Q: A proline interrupts a helix at the binding site of this target, a cell division protein from Pseudomonadales. How does the binder meet it?

Target: MQYRSETMRPQLSLFEGMMAQRAMPFCAAPASVEPRPEYLSELSLSGNSEHCHLLLTPILRDLSEADDKRWLTLIAPPGSLSGNWLRDSGLNRQRVIVLHPRNDQSALELACKALGSGCSHTVITWQEKLSNAERNKLRAAASLGQAKGLNIRLGC

Starting 67-residue minibinder: DLSLKLKIEGGRATIIYDPEDIEVASIDKDGNARLYIDILERLGIPSEENIEFIIRLLKAAYEVLNA

Here is the predicted structure of the unmutated complex.
């Protein structure tokens, strides 16, 4: 079945126009009936290995430049995202923190602490698998800190 | 939970809602973008935050397609 789509013109104004077009009109609705924000999102990058790693730069750059003044926090990013890569990627490094767990701390325990602290607007994890219990912990921590968890899988 | 796959094939990128394996957005090298609003509404994804995230993924994909 074919669905109707909206064709948009290229350039920066295209993406701004898409956002404005989806902005809901002012609508007075009780908080209990409004959609709740997504506290946990998951993103799989698929394609050849080069494309998957190239996609990370603009995604992370956009997140690091969010209007929210809090940190973009990366929890134990994979080794391919080295300090040199971060330096060369064009991120707003003044708003990016990289954290690594120590000793017997898990990446998810560290992520929950970062999410719940209120110091990050977004906390990125890199788990290939998340159990329902792990998702529940991440969602609860994100709700506590009013932050967003984002789990990225490099499934190339 | 919002679970998405961003896939690049040739000169086109697609965004797929993982649980249903259904395309919800796409963009090509020429910047012809599509956002399937009726599908997003059926899937329960219409929050402003989720739509903004999808548009940001399209922007990132467009940069890669034209790199």

A: The binder's second helix lies against that proline, P58, while its first strand pairs with the target strand around E42 to S46. All structures and outcomes here are computed, with no experiment behind them. Each mutant is compared with the template, the best binder so far.

Q: Are binder swaps S3->N and R56->N predicted to tighten binding?

A: No, they loosen it. R56, in the second helix, had a salt bridge to target D62 and contact with M19, while strand residue S3 only grazed the target. The mutant has no reliable placement, and neither swap can be singled out.

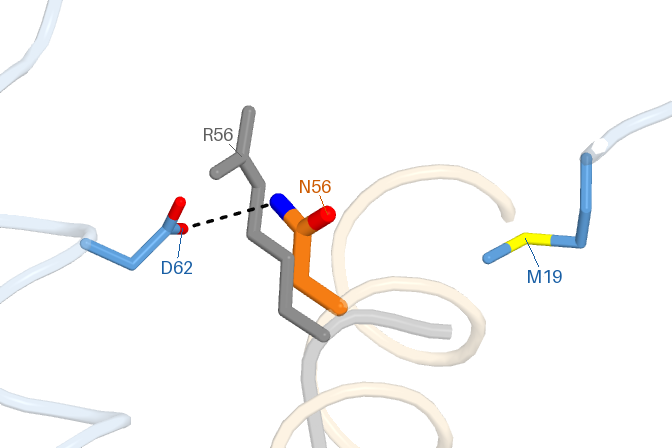
R56->N near target M19 and D62, with the old side chain gray, the new one orange and target residues blue. These views use one predicted model apiece and draw its polar contacts as dashes; a bond that most other predictions lack is treated as absent in the text.

Q: What is the predicted effect of F53->N with V64->T?

A: Decline, and a steep one, with no trustworthy pose. On the second helix, V64 rested against target L54 and L55, while F53 brushed L43 and L150. Polar replacements probably suit these leucines poorly.

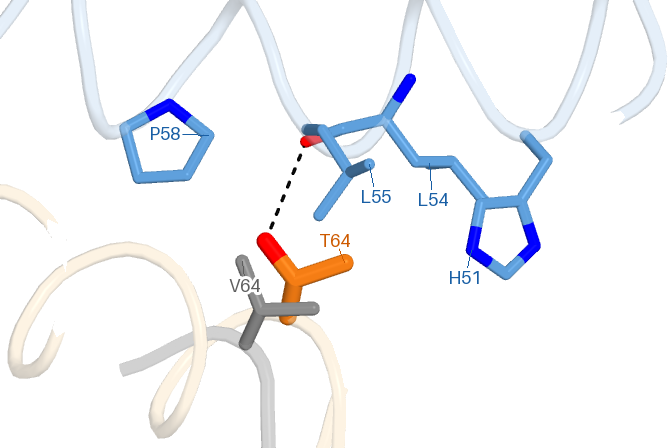
V64->T beside target H51, L54, L55 and P58.

Q: Rate A33->L with D38->N: predicted to help, hurt or be neutral?

A: Neutral. Binder strand residue 33 trades a backbone bond to target M8 and contact with M18 for contact with F15. Residue 38, in the first helix, leaves target Y3. These contacts seem to matter little, and the template stays.

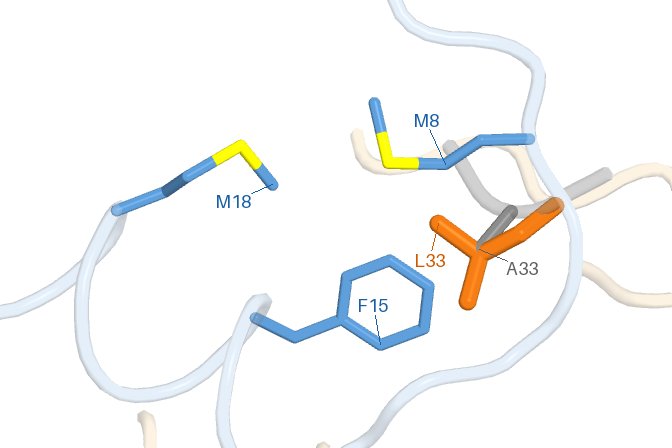
A33->L near target M8, F15 and M18.

Q: Quickly, does A60->T improve predicted binding?

A: No, it is far worse, and the pose becomes uncertain. A60 sits on the second helix directly against target P58. Threonine's branched, polar side chain probably cannot fit so close to the proline ring.

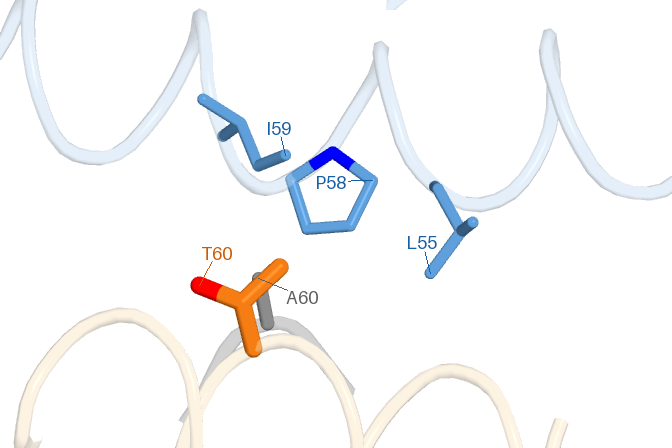
A60->T beside target L55, P58 and I59.

Q: Is modelled binding enhanced by L2->I with V64->R?

A: No, greatly diminished, with no dependable pose. Binder L2 made backbone bonds to target E38 and E42, which isoleucine could in principle keep. A long, charged arginine against target L54 and L55 seems the likelier problem, though it is not tested alone.

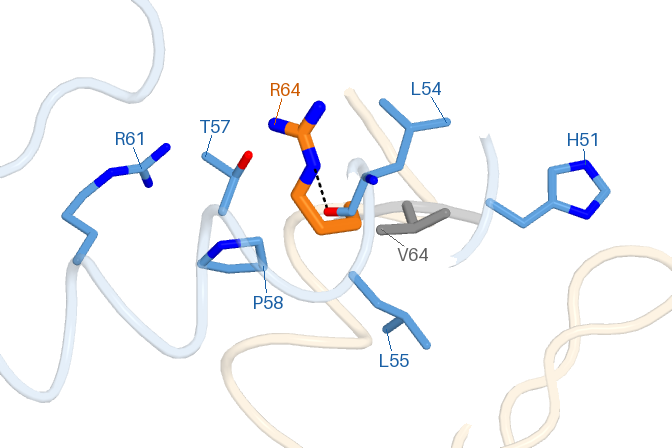
V64->R near target L54, L55, P58 and R61.

Q: Is R56->M expected to bind more tightly than the template?

A: Yes, much more tightly, and it becomes the template. This helix position gives up its salt bridge to target D62 and its contact with M19, and now lies against I59, D62 and L63. Methionine's flexible, nonpolar chain apparently gains more from that largely greasy surface than arginine gained from its charge.

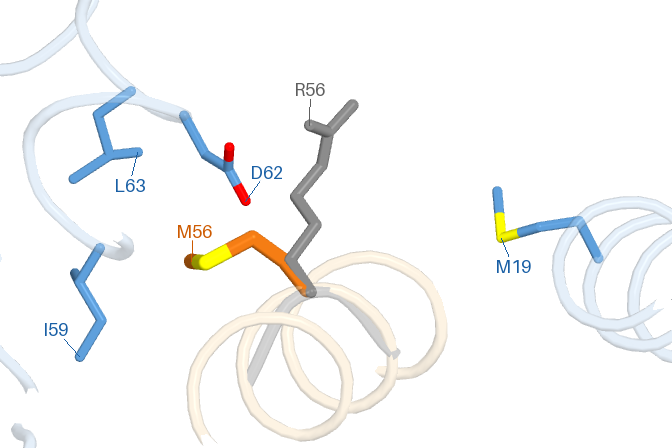
R56->M among target M19, I59, D62 and L63.

Q: What verdict describes the prediction for I55->V with L57->R?

A: Decline, a large one, leaving no credible pose. On the second helix, I55 touched target F15, M18 and M19, and L57 nestled against L43 and I59. Burying a charge at 57 would plausibly cost more than trimming 55.

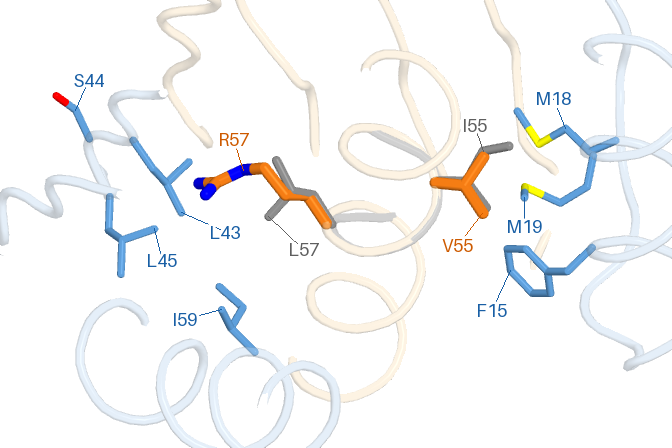
I55->V and L57->R, laid onto the earlier pose, near target F15, M18, M19, L43 and I59.

Q: Should L6->N with D18->Y help, hurt or be neutral, by prediction?

A: Hurt, badly, and no placement is convincing. Binder L6 paired its backbone with target S44 and S46 and set its side chain against L45 and L55, an unlikely home for asparagine. Loop residue D18 also gives up the charge that paired with target R153.

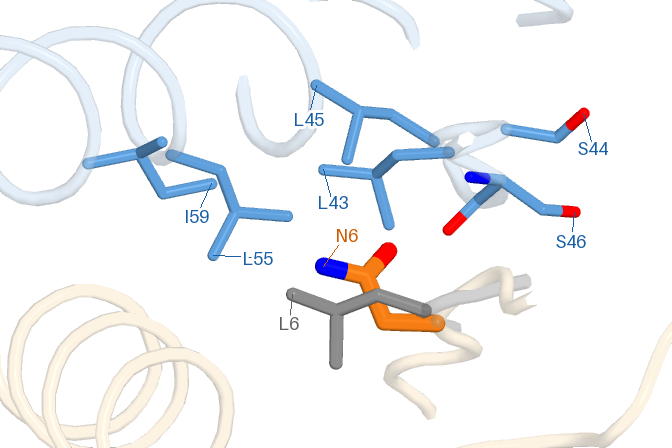
L6->N, laid onto the earlier pose, near target S44, L45, S46 and L55.

Q: Does R34->S raise predicted binding?

A: No, it stays about the same, so the template is kept. This binder strand residue leaves target S5 and only skims Y3. The target's N-terminal stretch seems to offer little here.

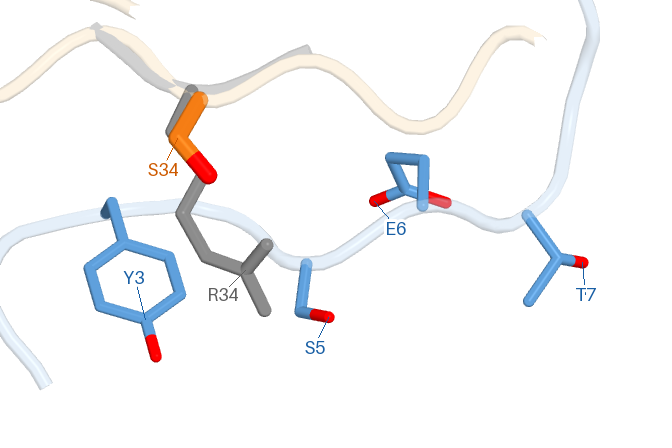
R34->S near target Y3, S5, E6 and T7.

Q: Do L4->K and E48->M enhance computed binding?

A: No, it is sharply diminished, with no reliable pose. Binder L4 paired its backbone with target E42 and S44, and helix residue E48 touched target R22. Lysine may unsettle the pairing strand, but the contacts do not settle the cause.

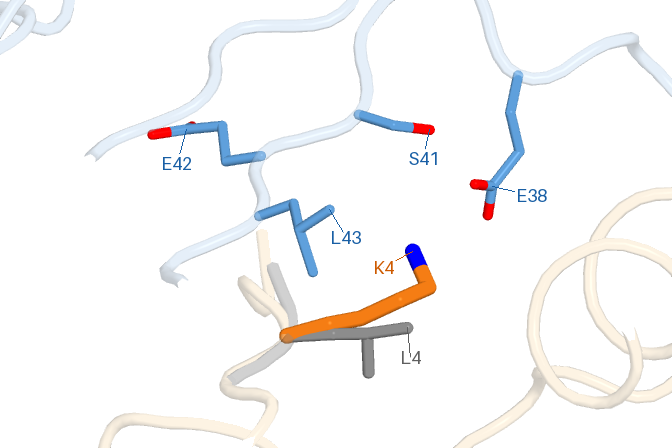
L4->K beside target E38, S41, E42 and L43.

Q: Is tighter binding predicted for S3->R with K5->E?

A: Yes, tighter, and both enter the template. On the first strand, R3 forms a salt bridge with target E42, which serine only grazed, despite the like charge of target R135 nearby. E5 keeps lysine's contact with target S44 and adds a hydrogen bond to S46. These polar pairings may outweigh the lost bridge from binder D18 to target R153, though the credit cannot be divided.

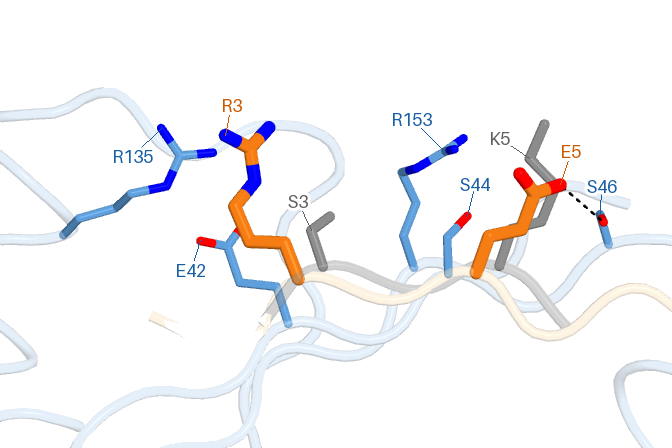
K5->E and S3->R near target E42, S44, S46, R135 and R153.

Q: A verdict on the predicted effect of D1->S with A67->Q, at the binder's ends?

A: Improvement, and both are carried forward. D1 bridged to target R139 but sat near the acidic E38 and E42. Serine drops that bridge and hydrogen-bonds to E42, plausibly relieving repulsion. Binder L2 gains a backbone bond to target L40, and binder N50 a hydrogen bond to E38. Q67 only brushes target L54, but its share is unknown.

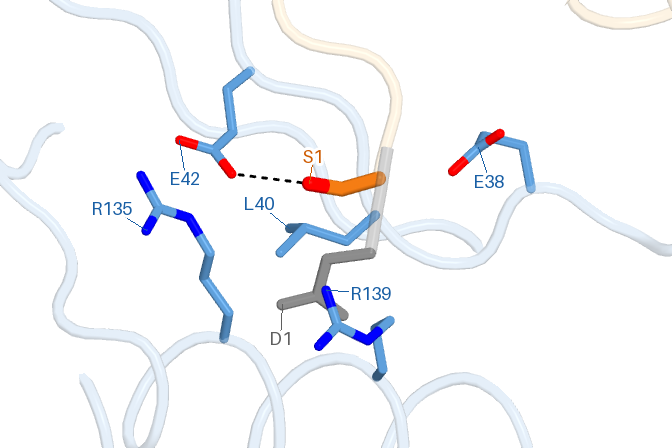
D1->S among target E38, L40, E42, R135 and R139.

Q: How do the predictions rate I8->R with A61->S?

A: They hurt greatly. Binder I8 made a backbone bond to target S46 and touched H51 and L55. Arginine keeps only H51, and the pose shifts, with binder L2 now pairing with target S44, suggesting a slipped strand. Helix residue 61 grazes target L55 either way.

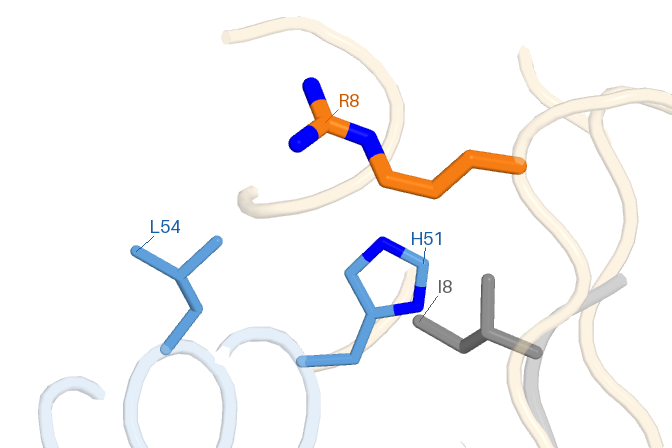
I8->R near target H51 and L54, with the old binder laid onto the new pose.

Q: Briefly, do I37->F and L57->Y improve modelled binding?

A: No, it is much worse. F37, on the first helix, gains contact with target Q21 and R22, and Y57 still meets L43 and I59. But binder M56 loses target I59, and binder N50 its bond to E38. Tyrosine's bulk may disturb the helix's seating.

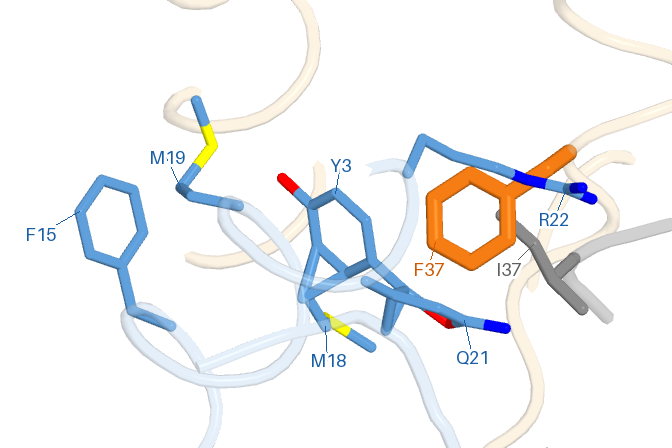
I37->F near target F15, M18, M19, Q21 and R22.

Q: Is predicted binding enhanced by L2->D with I55->V?

A: No, heavily diminished. Binder residue 2 loses its hold on target E38 and L40, keeping only the backbone pairing with E42, and the pose shifts. Aspartate is probably unwelcome near those glutamates. Residue 55 has no steady contact before or after.

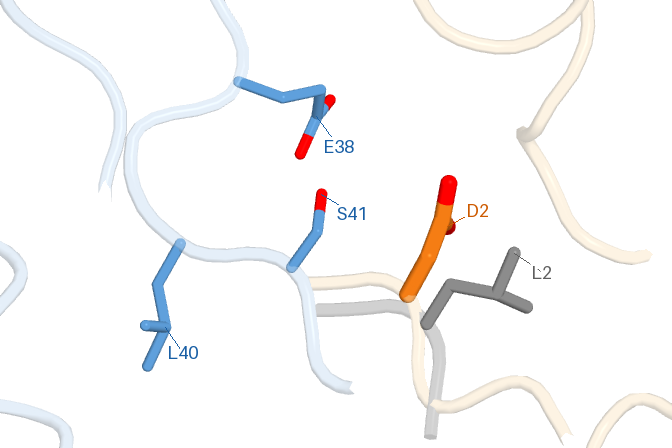
L2->D beside target E38, L40 and S41.

Q: Are K7->P and M56->E expected to tighten binding?

A: No, they weaken it greatly, and the pose is unresolved. Binder K7 hardly touched target S46, but proline could distort the pairing strand. Glutamate at 56 replaces methionine's contact with target I59 and D62 with a charge that D62 should repel. Either could suffice.

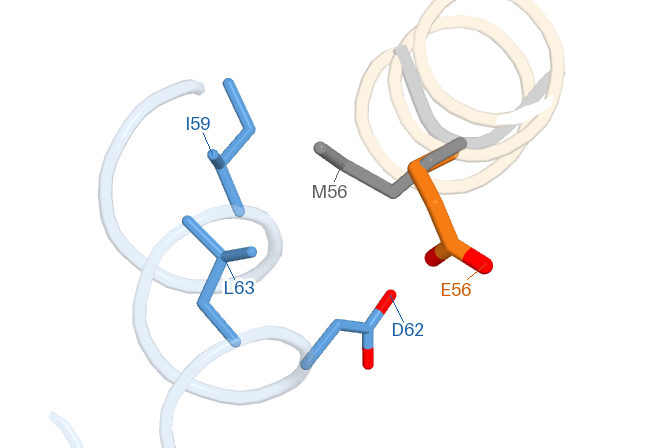
M56->E beside target I59, D62 and L63.

Q: What is predicted for S1->F with F53->Y?

A: Decline, a large one. Binder F1 spreads over target L40, S41, E42 and R135, but serine's hydrogen bond to E42 goes, as does binder L2's pairing with L40. Helix residue 53 remains in faint contact. The ring at position 1 may crowd the strand's end.

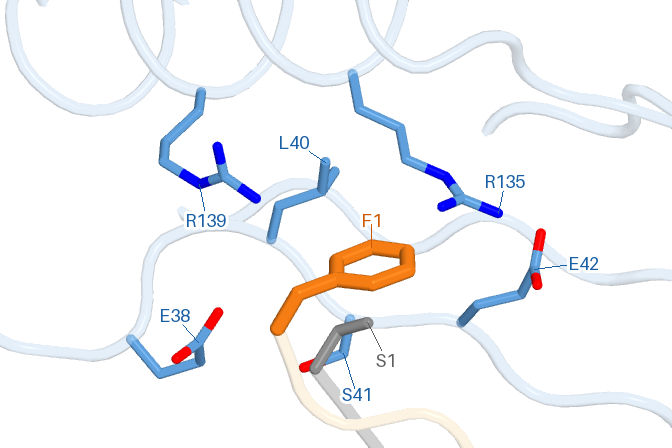
S1->F among target E38, L40, S41, E42 and R135.

Q: What is the predicted rating for K7->R with I55->V?

A: Neutral, so neither is kept. Binder residue 7 still only skims target S46, while V55 picks up F15 and M19. Valine looks tolerable here, which points toward L57->R and L2->D as the causes of the earlier losses with I55->V.

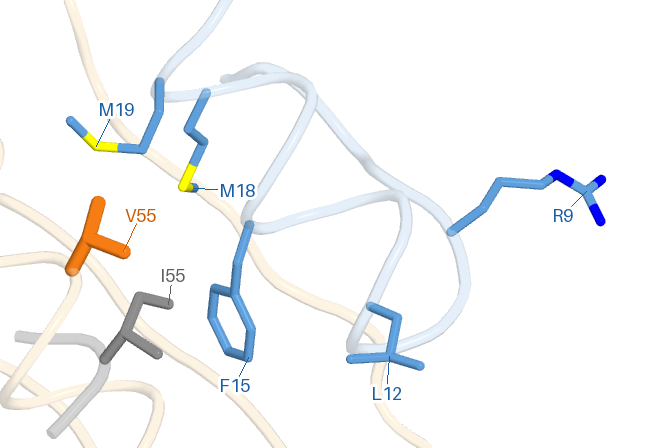
I55->V near target F15, M18 and M19.

Q: Do E41->H and E49->R make predicted binding better?

A: No, worse. E49, on the second helix, had a salt bridge to target K148 and a hydrogen bond to E38's backbone. Arginine keeps neither, and the pose shifts. Residue 41, on the first helix, makes no steady contact either way, so the charge reversal facing K148 is the likelier cause.

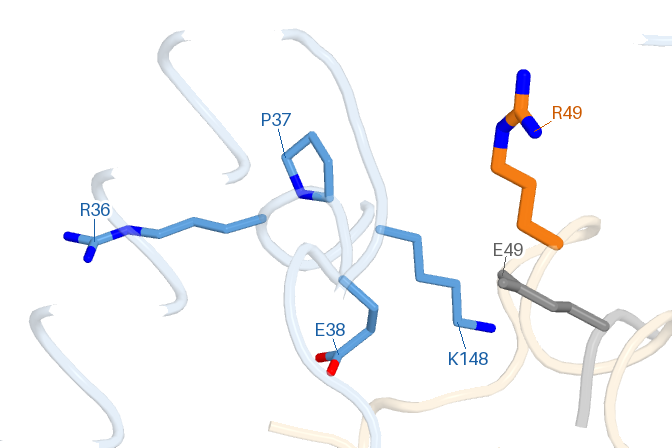
E49->R near target R36, P37, E38 and K148.

Q: Which design comes out best?

A: The one carrying D1->S, S3->R, K5->E, R56->M and A67->Q, predicted to bind far better than the start, with a confidently modelled interface.

Its sequence: SLRLELKIEGGRATIIYDPEDIEVASIDKDGNARLYIDILERLGIPSEENIEFIIMLLKAAYEVLNQ

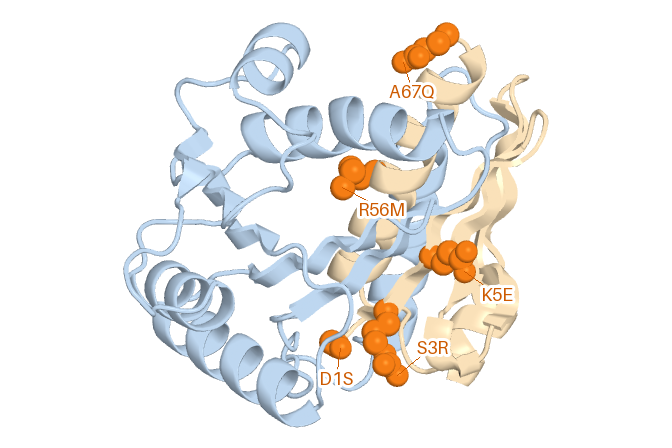
The final complex, with the target pale blue, the binder pale orange and side chains that differ from the start as orange spheres.

Q: What does this target want from a binder?

A: The predictions favor a strand whose L2, L4, L6 and I8 pair backbones with target L40 to S46, with L6 and I8 also covering target L55. Between and before these, they favor polar partners for target E42 and S46, such as S1, R3 and E5.

On the binder's helix, they favor methionine at 56 and leucine at 57 against target I59, a small alanine at 60 against P58, and valine at 64 over L54 and L55. Binder E49 and E63 supply acids for target K148 and R61.

They disfavor charged or polar groups at the nonpolar positions, extra bulk at 57 or 60, and acids near target E38. Contacts with the target's N-terminal stretch appear to add little. Most swaps come in pairs, so the clearest evidence is for methionine at 56 and alanine at 60.